The target is a YcfA family protein from an unclassified member of the Parcubacteria group. The binding site spans helices and neighbouring loops, mixing hydrophobic and charged side chains. The binder is a nanobody, numbered sequentially along its chain rather than by an antibody scheme. All structures and binding effects here come from computation, not experiment.

Target: MGKNDFKRNDCVRALRKIGFYLSPKSCRRHDKYIHKQTGKFIMIPRHNQFHCQNAILKELRNIDENLLNQFLELI

Starting nanobody: QVQLQESGGGLVQAGGSLRLSCAASGSTISGDMVGWYRQAPGKQREFVAISIGGFFLYAGSVKGRFTISRDNAKNTVYLQMNSLEPEDTAVYYCNVKIDKQKYWGQGTQVTVSA

Predicted complex (target, then binder):
Amino acid sequence: MGKNDFKRNDCVRALRKIGFYLSPKSCRRHDKYIHKQTGKFIMIPRHNQFHCQNAILKELRNIDENLLNQFLELI
Amino acid sequence: QVQLQESGGGLVQAGGSLRLSCAASGSTISGDMVGWYRQAPGKQREFVAISIGGFFLYAGSVKGRFTISRDNAKNTVYLQMNSLEPEDTAVYYCNVKIDKQKYWGQGTQVTVSA
């Protein structure tokens, strides 16, 4: 029985645990999450799609592979 | 109930190869997130290779040397490890996420001698 990967709520929860916070100024279709220590950010669509998970993982790796490792432990 | 059984670990000389297997029972793993992680003594567990749908992601230290794959008919995940180095010595764990639950195997020791 196939299962979804991580969901948007799980993603947001994990991002907050590893030091991201929601920017007060977001787009209509995306939320901007900013990593407090580095100032780098990731855009999270307000809807979940297949490619969203892949893009999130790639972007976390681009920011810091240790953050990606921590994220993977949480989802 | 879901169980994962890793196998294929052992002692190998540097430059050698090993193929790890992770057989799942109690549920199918088709389409789920699966991965391999490793933990060396005194270190935090780190991801090695992740498969999500048709997307693959590798830790920088193993990219180009390791390949994750799966055989859905056998309900099994593999990690092909080539060009092994002593720094690859660790307990390797497989992990799957099924129905929002994460399952871990008991681990298989890989030891790479110089």

## Mutant 1: D32G, K102I

The binder's K102, in CDR3, hydrogen-bonds to the backbone of target L72, E73 and I75, while its D32, in CDR1, has no steady contact. What do D32G and K102I do?

Prediction: The pair is neutral. I102 only grazes target I75, and G32 makes no lasting contact. The binder's K97 gains a hydrogen bond to the target's L72 backbone, perhaps compensating. The starting design stays.

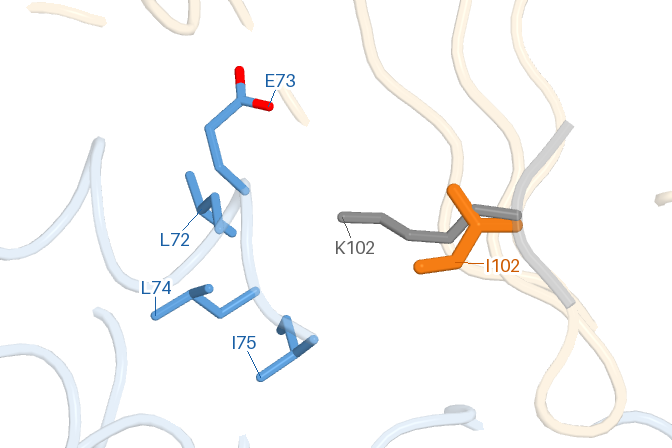
K102I near target L72, E73 and I75, with the old side chain gray, the new one orange and target residues blue. Dashes in these pictures mark polar contacts in a single prediction; the description keeps to bonds found in a majority of the models.

## Mutant 2: T28S, G54S

Neither T28 in the binder's CDR1 nor G54 in its CDR2 steadily touches the target. Does serine at both matter?

Prediction: Binding is computed to be about the same. Neither serine engages the target, and a few contacts lost elsewhere seem to cost little.

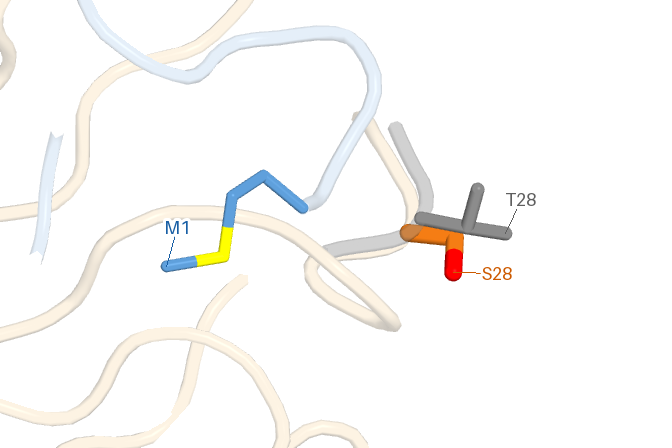
T28S with target M1.

## Mutant 3: D32N, K102H

What if the binder's unengaged D32 becomes asparagine and its backbone-binding K102 becomes histidine?

Prediction: These swaps are neutral and are not kept. N32 hydrogen-bonds to target N4, and H102 retains the backbone bonds to target L72 and I75, so histidine can apparently stand in for lysine.

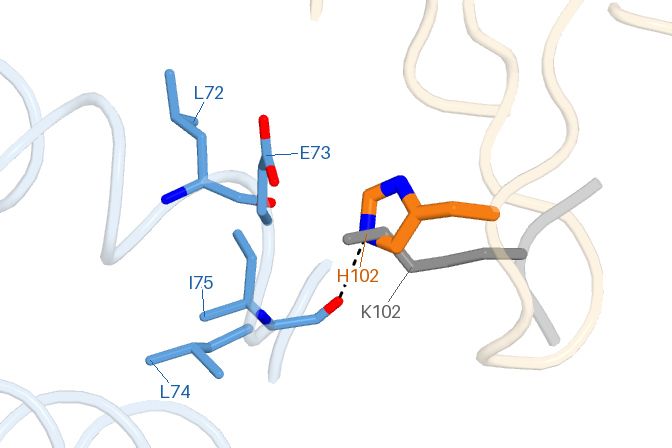
K102H beside target L72, E73 and I75.

## Mutant 4: L57E, K102L

The binder's L57, in CDR2, rests against target R61 and L68. How does L57E fare alongside K102L, which removes a hydrogen-bond donor?

Prediction: The mutant binds far more weakly and cannot be placed reliably. Since isoleucine was tolerated at 102, suspicion falls on putting a charge into the hydrophobic contact at 57.

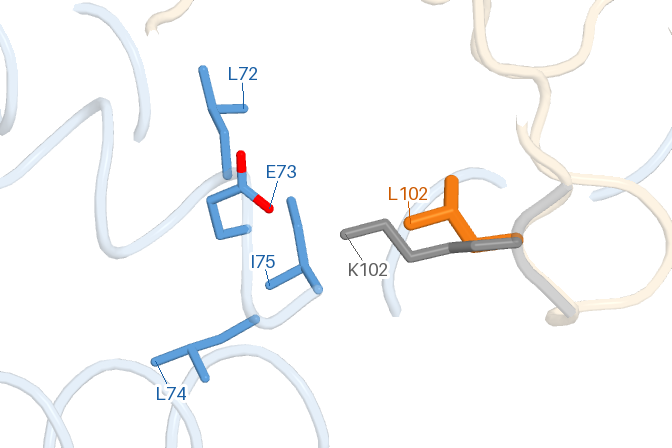
K102L, overlaid on the earlier pose, near target L72, E73 and I75.

## Mutant 5: K97D, D99F

In the binder's CDR3, K97 lies against target I75 and D99 has no stable partner. What follows from K97D and D99F?

Prediction: The effect is strongly negative, with no dependable binding geometry. Aspartate shortens the side chain and reverses its charge near target D10, a plausible cause, though F99 may contribute.

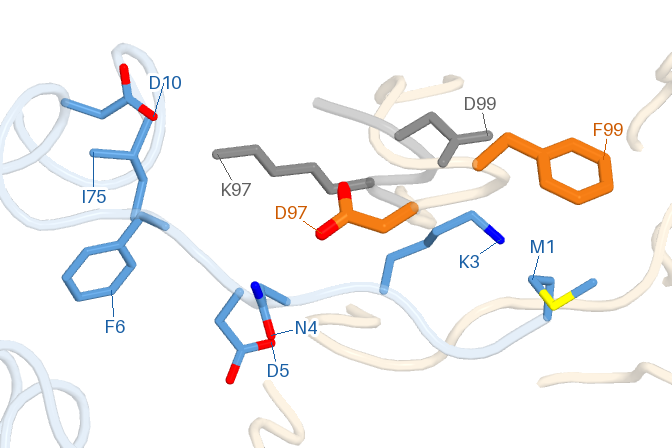
K97D and D99F, overlaid on the earlier pose, with target residues including F6, D10 and I75.

## Mutant 6: I50L, I52L

In CDR2, the binder's I50 contacts target L72 and its I52 contacts target D5. Is leucine any different?

Prediction: The change is neutral. L50 touches target L57 as well as L72, while L52 only brushes the surface. The binder's framework R45 loses its bonds to target N69 and E73, possibly cancelling any gain.

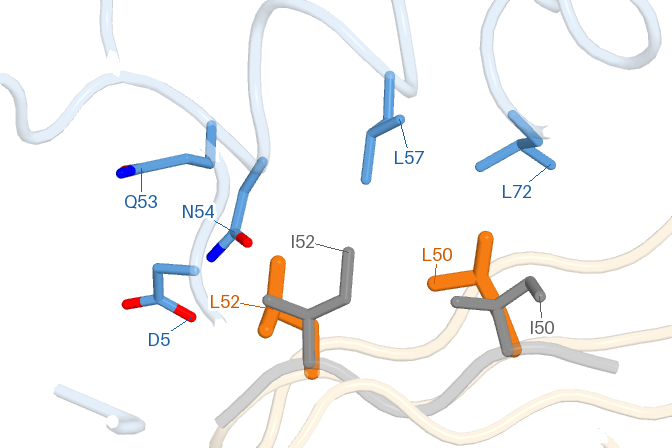
I50L and I52L among target D5, Q53, N54, L57 and L72.

## Mutant 7: S27N, L57P

The binder's S27, in CDR1, has no steady contact, whereas its L57 meets target R61 and L68. What about asparagine and proline, respectively?

Prediction: This is a poorer binder. N27 stays unengaged, and P57 merely skims target L57 and R61. Proline probably lacks leucine's reach and may strain the backbone.

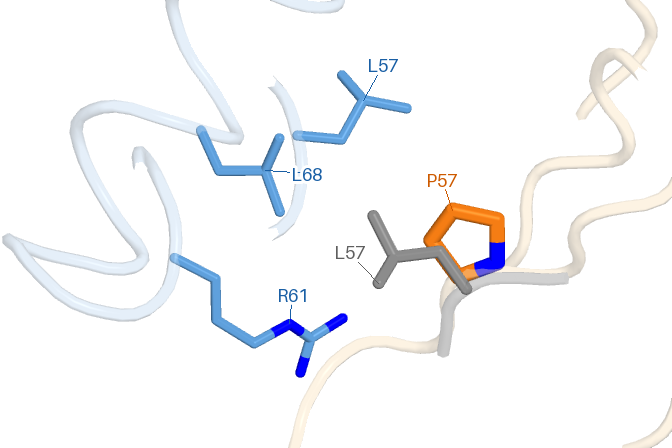
L57P facing target L57, R61 and L68.

## Mutant 8: T28Y, F55W

The binder's F55, in CDR2, covers target N54, L57 and K58, while its T28 is unengaged. What do the larger T28Y and F55W bring?

Prediction: Binding hardly changes. W55 keeps only target N54 and Y28 finds no partner, so the added bulk appears to buy nothing.

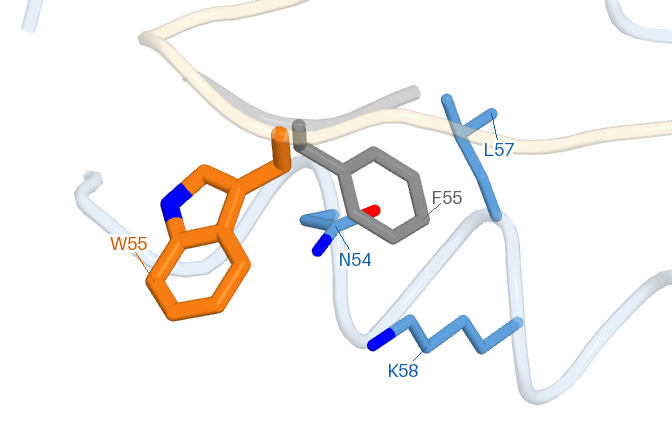
F55W beside target N54, L57 and K58.

## Mutant 9: K97V, K102Q

The binder's K97 touches target I75, and its K102 bonds to the backbone there. What happens with valine at 97 and glutamine at 102?

Prediction: The swaps are highly deleterious, leaving the pose uncertain. Position 102 has already tolerated losing lysine, which suggests that 97 needs a long, positive side chain, although losing both charges could matter.

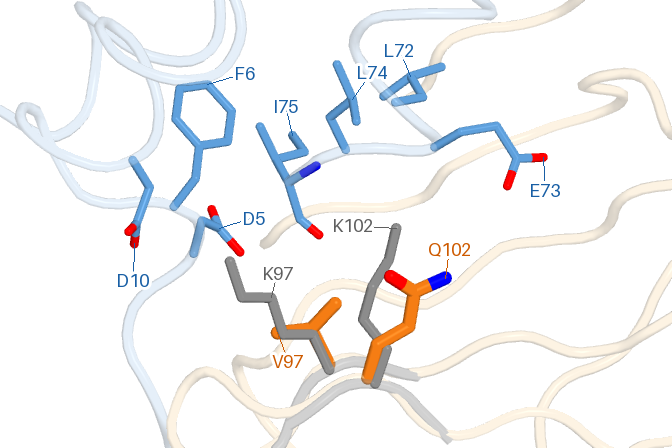
K97V and K102Q, overlaid on the earlier pose, with target residues including D10, L72 and I75.

## Mutant 10: G31Y, G53L

The binder's G31 in CDR1 lightly touches target K3 and D5, and its G53 in CDR2 brushes D5. How do G31Y and G53L fare?

Prediction: The result is neutral. L53 meets target Q53 and Y31 has no steady contact. The binder's L57 loses target R61, so gains and losses may balance.

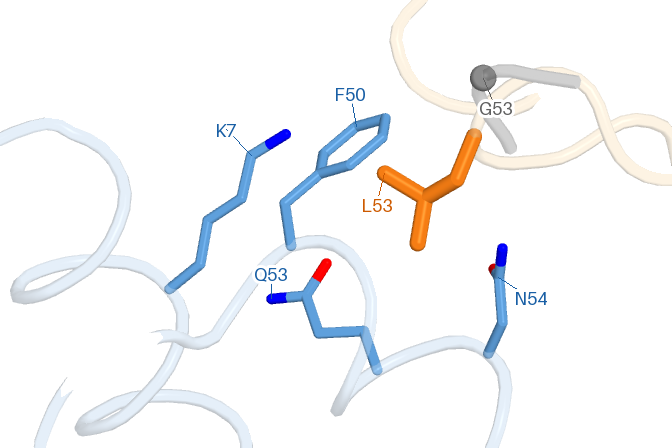
G53L near target K7, F50, Q53 and N54.

## Mutant 11: T28N, L57G

What if the binder's unengaged T28 becomes asparagine and its L57, against target R61 and L68, becomes glycine?

Prediction: Binding is much weaker, and the pose is unreliable. Position 28 has accepted serine and tyrosine, so removing the leucine side chain is the likelier cause.

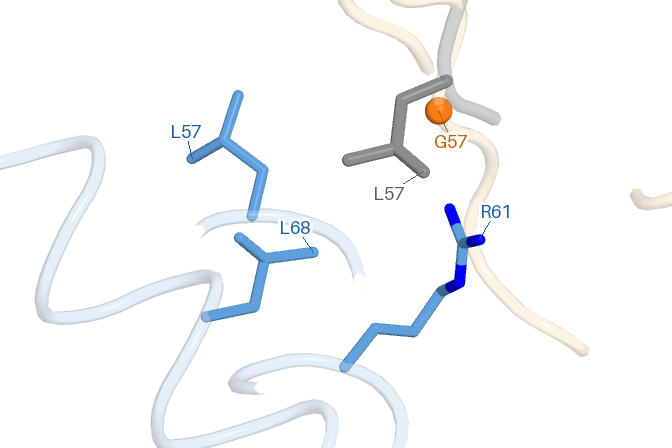
L57G with target L57, R61 and L68.

## Mutant 12: I52M, K97R

The binder's I52 touches target D5, and its K97 touches target I75. What do I52M and K97R do?

Prediction: The mutant binds more tightly and becomes the best design so far. R97 keeps target I75, adds F6 and forms a salt bridge with D10, while M52 lies against target Q53 and N54. Arginine's reach and methionine's flexibility may both help.

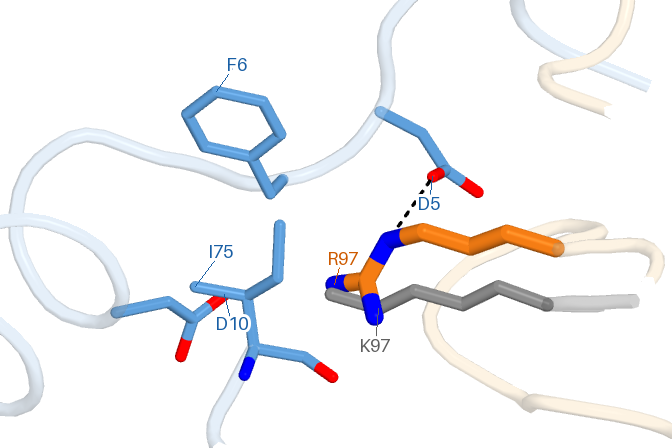
K97R among target D5, F6, D10 and I75.

## Mutant 13: D32Y, K102H

Now the binder's D32 grazes the target's first residues, and its K102 touches target I75 and bonds to the E73 backbone. What about D32Y with K102H?

Prediction: The pair is favorable and is carried forward. Y32 rests on target N4, and H102 lies against target E73 while bonding to the L72 and I75 backbone. The binder's K100 gains a salt bridge with target D10. K102H was neutral alongside D32N, so the gain may depend on tyrosine or on the changed background.

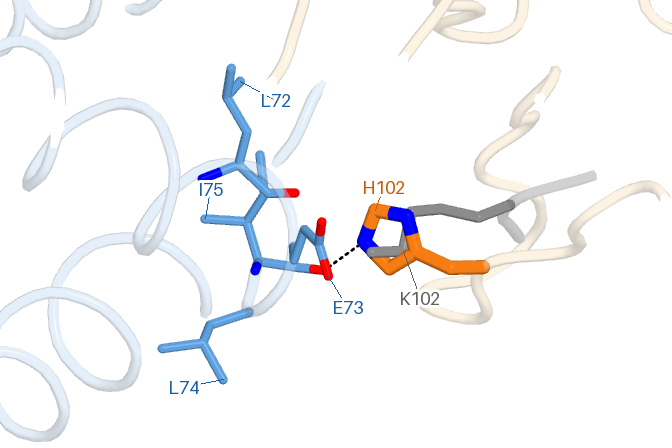
K102H next to target L72, E73 and I75.

## Mutant 14: G53W, H102Y

The binder's G53 has no steady contact here, and its H102 bonds to the backbone of target L72 and I75. How do tryptophan at 53 and tyrosine at 102 compare?

Prediction: The mutant is a much poorer binder. W53 reaches target M1 and G2, while Y102 keeps the L72 bond but loses I75. The binder's M33 also leaves target I75, and its M52 leaves F6. Either bulky ring could be displacing its neighbours.

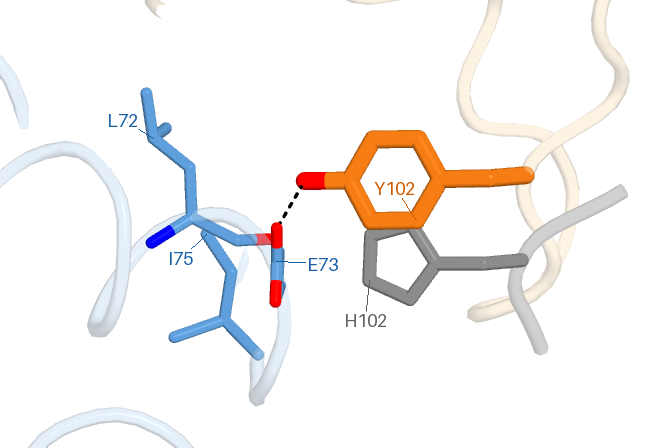
H102Y beside target L72, E73 and I75.

## Mutant 15: S30T, L57Q

The binder's L57 now contacts target L57 and R61, while its S30, in CDR1, is unengaged. What follows from S30T and L57Q?

Prediction: The effect is strongly negative, and no reliable pose emerges. Glutamine is near leucine's size but polar, suggesting that this spot needs hydrophobic character as well as reach.

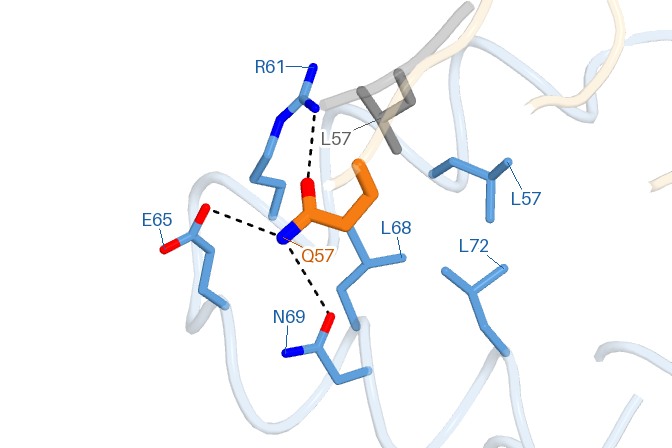
L57Q with target residues including L57, R61 and L68.

## Mutant 16: Y32D, R97K

The binder's Y32 rests on target N4, and its R97 engages target F6, D10 and I75. What if both revert, to aspartate and lysine?

Prediction: The reversion is highly unfavorable. D32 scarcely reaches target N4, and K97 keeps only I75, without the salt bridge. The binder's retained M52 and H102 lose contacts too, so they may rely on these partners.

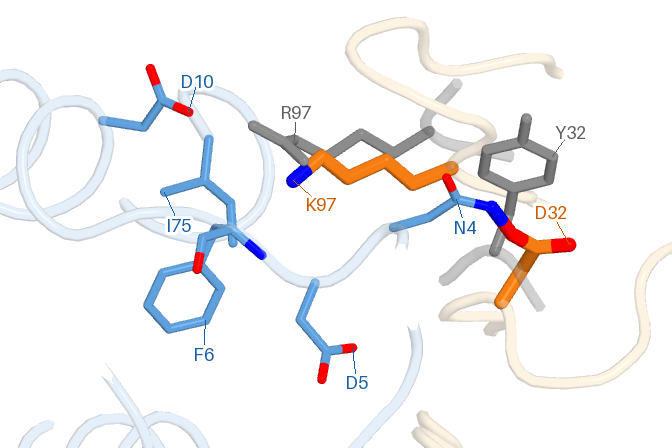
R97K and Y32D with target N4, D5, F6, D10 and I75.

## Mutant 17: L57Q, Y58R

In CDR2, the binder's L57 touches target L57 and R61, and its Y58 backbone hydrogen-bonds to R61. How does L57Q fare with Y58R?

Prediction: Binding is far weaker, with the placement again uncertain. Losing leucine probably hurts, and the new arginine might also repel target R61.

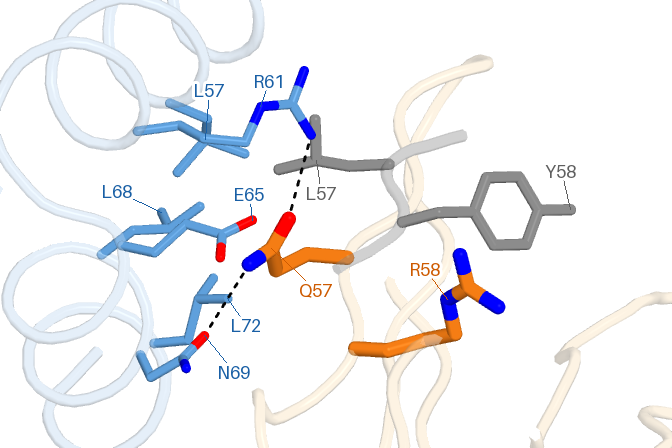
L57Q and Y58R near target residues including L57, R61 and E65.

## The resulting design

The best design overall is mutant 13, carrying D32Y, I52M, K97R and K102H. It is predicted to bind far more tightly than the start, with moderate confidence in the modelled interface.

Final nanobody: QVQLQESGGGLVQAGGSLRLSCAASGSTISGYMVGWYRQAPGKQREFVAISMGGFFLYAGSVKGRFTISRDNAKNTVYLQMNSLEPEDTAVYYCNVRIDKQHYWGQGTQVTVSA

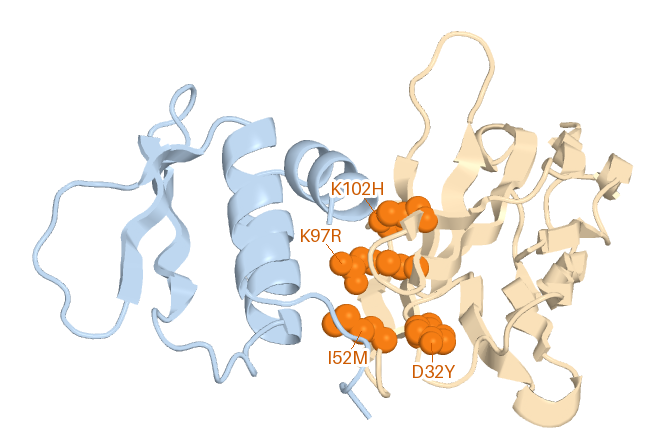
The final complex, target pale blue and binder pale orange, with side chains that differ from the start as orange spheres.

## What this target wants

The predictions favor leucine at binder position 57, against target L57 and R61, and arginine at 97, spanning target F6, D10 and I75. They also favor tyrosine at 32 on target N4, methionine at 52 against target F6 and Q53, and histidine at 102 bonding to the target's terminal backbone. These swaps came in pairs, so individual credit is uncertain.

The binder's F47, I50 and F55 supply nonpolar contact along the target's helices, while its R45 and K100 pair with target E73 and D10. The predictions disfavor polar, charged or short residues at binder position 57, short acidic or nonpolar ones at 97, and the combination of tryptophan at 53 with tyrosine at 102.